# Editing a nanobody against a Crenobacter Rho-binding antiterminator

The starting design was a nanobody (VHH) that sat with its CDR2 and CDR3 loops against the β-strands of its target, the Rho-binding antiterminator from Crenobacter.

Target: MAGENMARPLCCKNPVFQESTMSSTYRPVACDYYSELELTCLSRKRCAIHYHDDAGREFETLARITDLVTRDAQEFAVLDDGGEIRLDRLISVDGKRRADYGEE

Starting nanobody: DVQLQESGGGSVQAGGSLTLSCTASGLDSYLYSFGWYRQAPGKERELIATIFTSGGTSYKDSVQGRFIITRDNTGDNTKSTVTLQMNRLKPEDTAVYYCNTVDIRTRTTTWGQGTRVTVSS

Numbering runs sequentially along each chain, with no antibody scheme applied. In CDR2, Phe52 lay across target His50, Glu58, Phe59 and Glu60, while Thr53 and Ser54 supplied hydrogen bonds. In CDR3, Ile104 and Arg105 rested on target Leu62. All structures and binding outcomes here were computed, and none was checked by experiment.

Each variant was built on and compared with the best design so far, called the reference.

## 1. F52T

This edit put a small, polar threonine where binder Phe52 had covered target His50 and Glu58 through Glu60. The variant was predicted to bind less tightly than the reference. It had no reliable pose, probably because threonine could not span the surface the ring had covered.

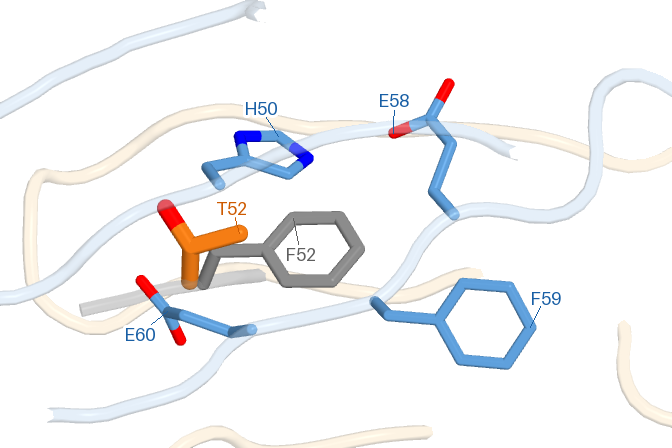
F52T laid onto the earlier pose, with the old side chain gray, the new one orange, and target His50, Glu58, Phe59 and Glu60 blue. In every panel, a dashed line is a polar contact in that particular model; the text counts only contacts that most of the models share.

## 2. L31G

Leu31 in CDR1, which only grazed target Leu62, became glycine. The predicted effect on binding was unfavorable, and the nanobody could not be placed with confidence. So slight a contact hardly explained the loss, though glycine may have made the loop too flexible.

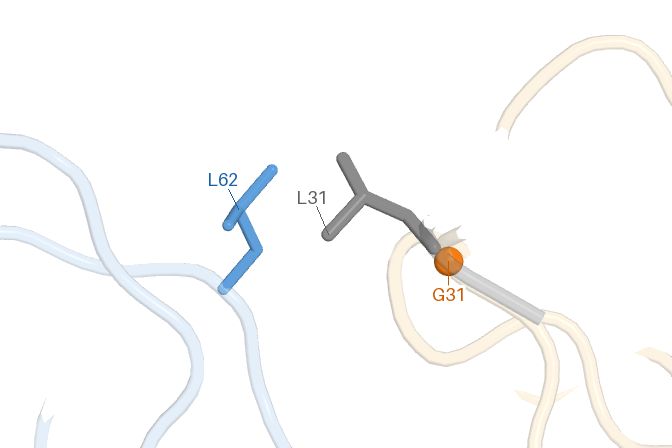
L31G beside target Leu62.

## 3. S54D

Binder Ser54, replaced here by aspartate, had a hydrogen bond to target His50 and a backbone hydrogen bond with Glu60. S54D left the modelled hold tighter and became the reference.

Asp54 packed against target His50, hydrogen-bonded to it and Ser92, and formed a salt bridge with Arg97. These partners suit a carboxylate, and apparently outweighed both the lost backbone bond and the nearby negative charge of Glu60.

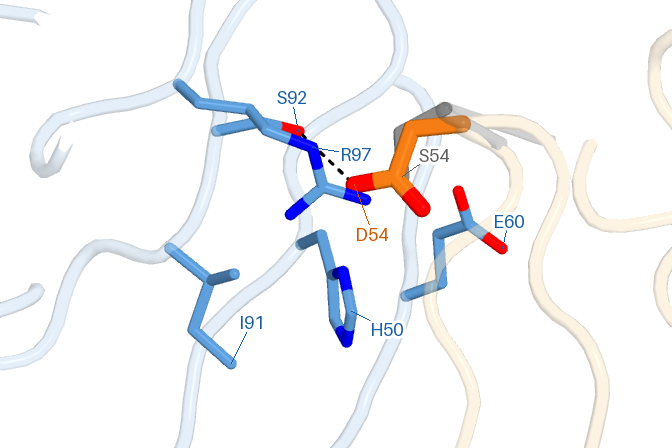
S54D among target His50, Glu60, Ile91, Ser92 and Arg97.

## 4. T53H

Histidine replaced binder Thr53, which had leaned on target Glu60 and held it through hydrogen bonds, including a backbone one. This variant was one to drop, with far weaker predicted binding. No dependable pose emerged, suggesting that the ring was too bulky for this close approach.

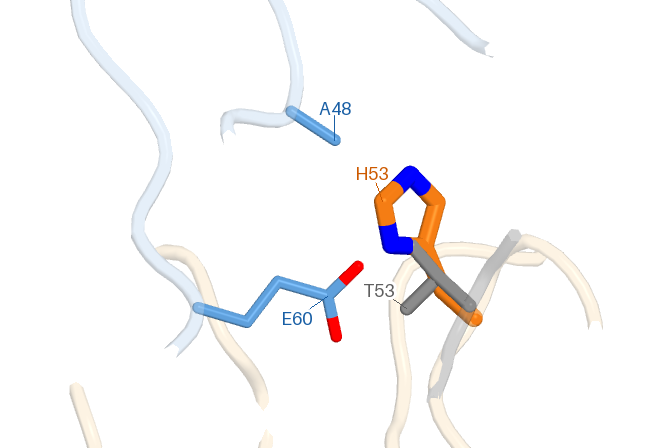
T53H laid onto the earlier pose, near target Ala48 and Glu60.

## 5. D28I/D54S/R107G

Of these binder residues, Asp28 had no lasting target contact, Asp54 engaged target His50, Ser92 and Arg97, and Arg107 brushed target Glu60 and Thr61. The variant was expected to bind far less tightly, and its placement was uncertain. Giving up the Asp54 salt bridge probably contributed, but the three edits' shares could not be separated.

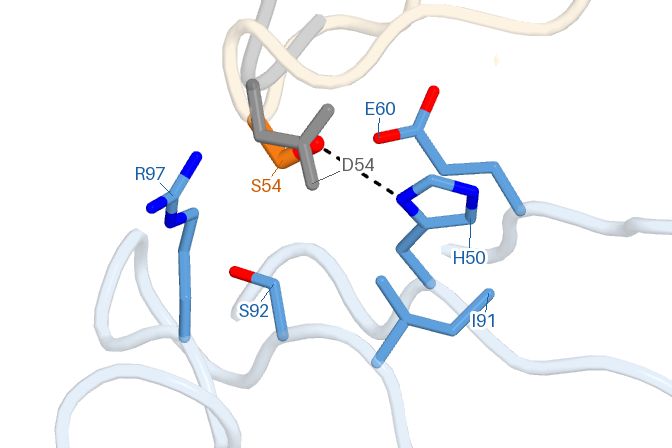
D54S with target His50, Glu60, Ile91, Ser92 and Arg97.

## 6. F52M

Binder Phe52, then lying on target His50, Glu58 and Glu60, became methionine. The computed effect on binding was strongly unfavorable, with no convincing pose. Hydrophobicity alone seemed insufficient, since a flexible chain lacks the flat, rigid face of a phenyl ring.

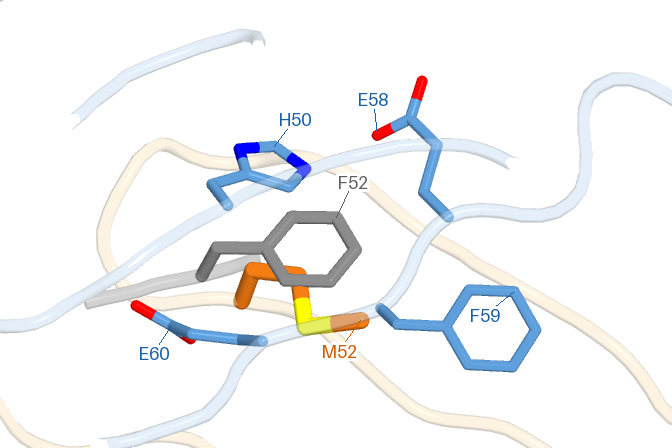
F52M against target His50, Glu58, Phe59 and Glu60.

## 7. S58G

Ser58 in CDR2, in faint contact with target Glu58, became glycine. S58G left the predicted hold far looser and the pose unresolved. The contact was too light to account for that, so serine may have mattered for the local backbone shape.

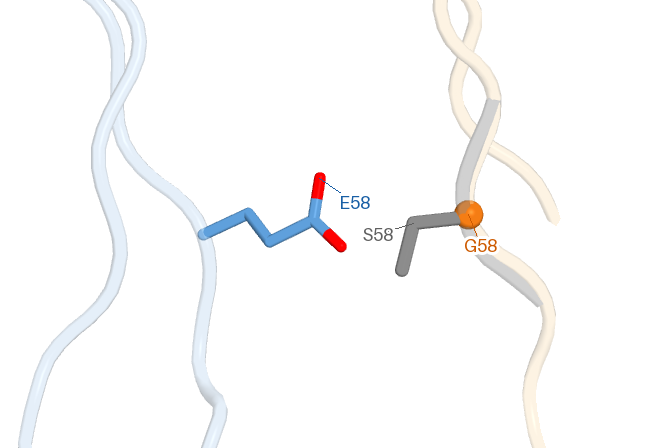
S58G laid onto the earlier pose, beside target Glu58.

## 8. R105H

Histidine replaced binder Arg105, which had rested on target Leu62. The prediction was no real gain and no real loss, so the reference kept arginine. His105 still met Leu62 and added a hydrogen bond to target Arg46. The shared packing may have been what counted, as an exposed hydrogen bond often gains little over one to water.

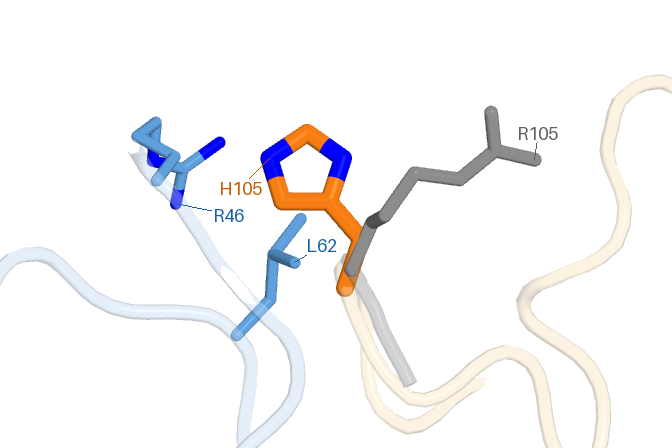
R105H with target Arg46 and Leu62.

## 9. I104L

Binder Ile104, which touched target Ala48, Glu60 and Leu62, became its isomer leucine. The variant was predicted to bind more tightly and became the reference, now carrying S54D/I104L.

Leu104 packed only against Glu60, so the contacts did not explain the gain. Moving the side chain's branch away from the backbone may have let CDR3 sit more comfortably.

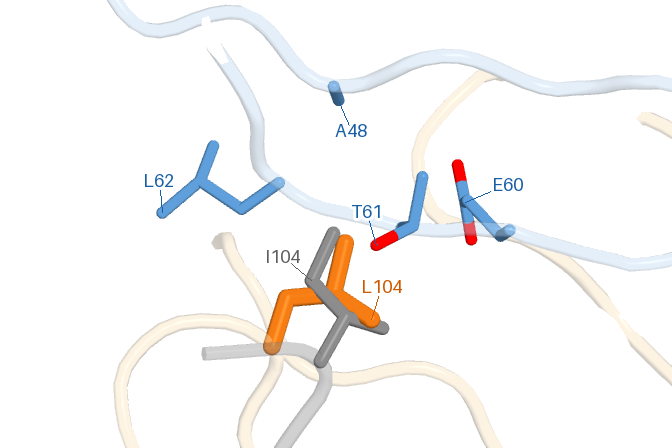
I104L near target Ala48, Glu60, Thr61 and Leu62.

## 10. F52R/L104K/R105G

These edits replaced three binder packing residues: Phe52 on target His50 and Glu58 through Glu60, Leu104 on Glu60, and Arg105 on Leu62. Their predicted effect on binding was very unfavorable, and no trustworthy pose remained. Positive charges might seem a match for the target's glutamates, but they apparently could not make up for the lost packing. No single edit could be blamed.

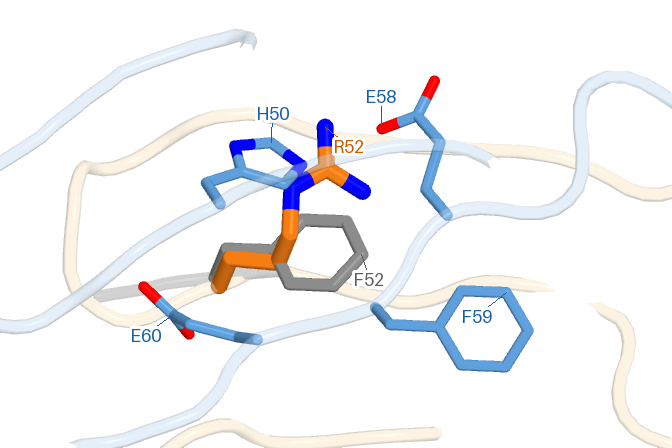
F52R laid onto the earlier pose, over target His50, Glu58, Phe59 and Glu60.

## 11. F52Y

This edit added a hydroxyl to binder Phe52, whose ring met target His50, Glu58, Phe59 and Glu60. F52Y left the modelled hold looser. Tyr52 kept those contacts except Phe59 and, unlike threonine or methionine, still gave a defined pose. The site seemed to favor an aromatic ring without extra length or polarity at its tip.

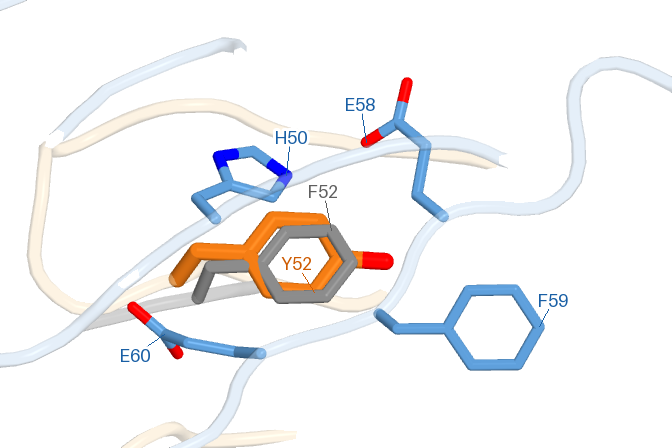
F52Y against target His50, Glu58, Phe59 and Glu60.

## 12. R107Y

In this reference, Arg107 in CDR3 hydrogen-bonded to target Thr61 and formed a salt bridge with target Asp81. Its tyrosine variant was discarded, with much worse predicted binding.

The nanobody took a different pose, in which Tyr107 lay against target His52, Glu58 and Ile91 and hydrogen-bonded to Glu58. Arginine may have helped set the earlier orientation, and the new contacts did not appear to compensate.

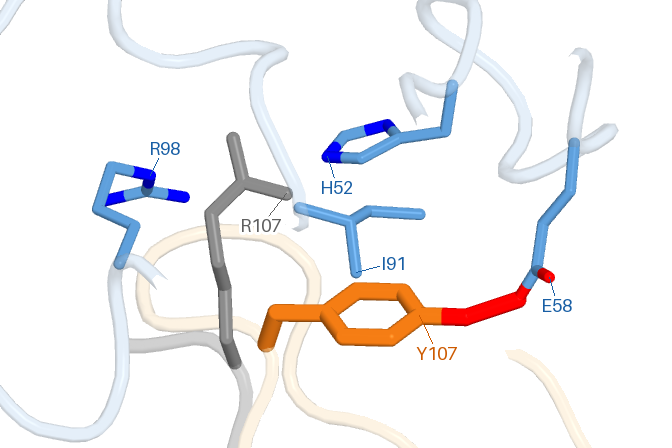
R107Y with the old binder laid onto the new pose, near target His52, Glu58, Ile91 and Arg98.

## 13. Y30D/S33T/T109E

Binder Tyr30 (CDR1) and Thr109 (CDR3) had no persistent target contacts, while Ser33 (CDR1) just reached target Glu60. The variant was expected to bind more tightly, and all three edits joined the reference.

Thr33 now packed against Glu60, plausibly through its added methyl group, while Asp30 and Glu109 found no steady partner. That made S33T the visible candidate, but it was never tested alone, and the new charges could have acted indirectly.

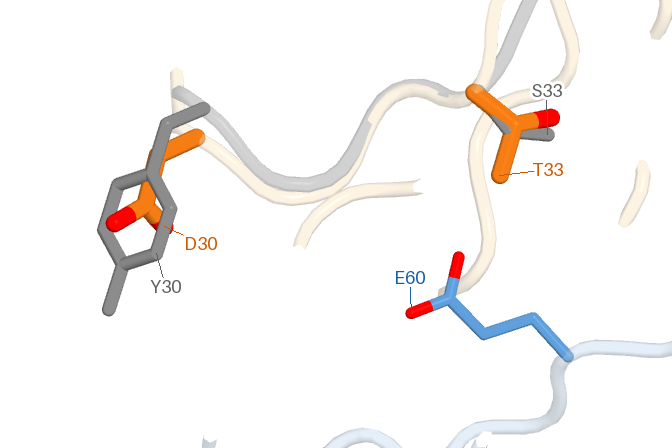
S33T and Y30D, shown with target Glu60.

## 14. T53S/D54T/E109D

Binder Thr53 gripped target Glu60, Asp54 engaged target His50, Ser92 and Arg97, and Glu109 had no regular partner. The computed effect of changing all three was strongly unfavorable.

Ser53 kept the hydrogen bonds to Glu60 but lost the packing, and binder Thr33 traded its own packing there for a hydrogen bond. Thr54 only skimmed target His50, Glu60, Ser92 and Gly95, with no salt bridge. Losing the carboxylate and the snug fit around Glu60 together was the likely cause.

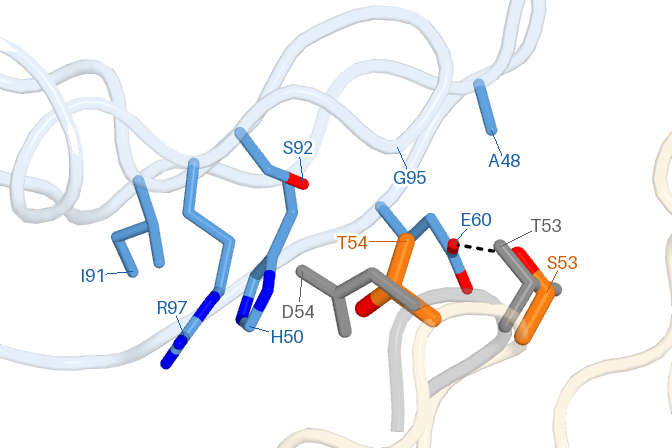
D54T and T53S among target Ala48, His50, Glu60, Ile91, Ser92, Gly95 and Arg97.

## 15. D28I/D30Y/D54S

Three binder aspartates were replaced, of which only Asp54 had steady target contacts, at His50, Ser92 and Arg97. The edits left the predicted hold looser.

Ser54 still packed and hydrogen-bonded with His50 and regained the backbone bond with target Glu60, but Ser92 and Arg97 were lost. This fitted the earlier preference for aspartate, although the CDR1 edits may also have contributed.

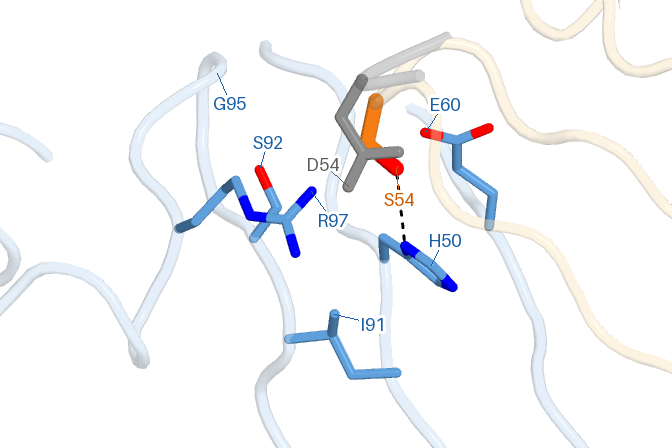
D54S with target His50, Glu60, Ile91, Ser92, Gly95 and Arg97.

## 16. L31Y

Binder Leu31, by now seated against target Leu62, became tyrosine. This was another to drop, as predicted binding was far worse.

Tyr31 still reached Leu62, but binder Arg105 no longer did, and Thr33 swapped its packing on target Glu60 for a hydrogen bond. The larger ring probably displaced its neighbors. With glycine also disfavored earlier, the position seemed to suit a medium-sized aliphatic side chain.

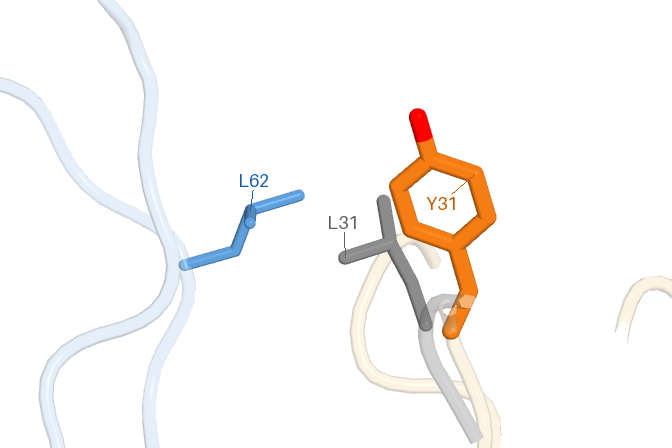
L31Y beside target Leu62.

## The final design and what the target wanted

The best design was variant 13, which carried Y30D/S33T/S54D/I104L/T109E relative to the start. It was predicted to bind far better than the starting nanobody, with a confidently modelled interface.

Final nanobody: DVQLQESGGGSVQAGGSLTLSCTASGLDSDLYTFGWYRQAPGKERELIATIFTDGGTSYKDSVQGRFIITRDNTGDNTKSTVTLQMNRLKPEDTAVYYCNTVDLRTRTETWGQGTRVTVSS

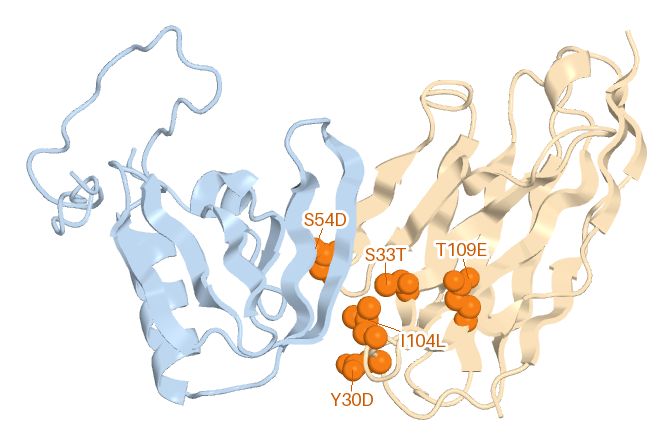
The whole final complex, with the target pale blue, the binder pale orange, and side chains that differ from the start as orange spheres.

The predictions favored an interface carried by CDR2. That meant a plain phenyl ring at binder position 52 across target His50 and Glu58 through Glu60, a compact threonine at 53 to both pack and hydrogen-bond with Glu60, and an aspartate at 54 for target His50, Ser92 and Arg97.

Around that core, they favored close packing on target Glu60 from Leu104 and possibly Thr33, and on target Leu62 from Leu31 and either arginine or histidine at 105. Binder Ser58, which finally rested on target Glu58, was worth keeping, as was Arg107 despite its variable contacts.

The predictions argued against replacing Phe52 even with tyrosine, putting bulky rings at 31, 53 or 107, introducing glycine at 31 or 58, and removing the negative charge at 54.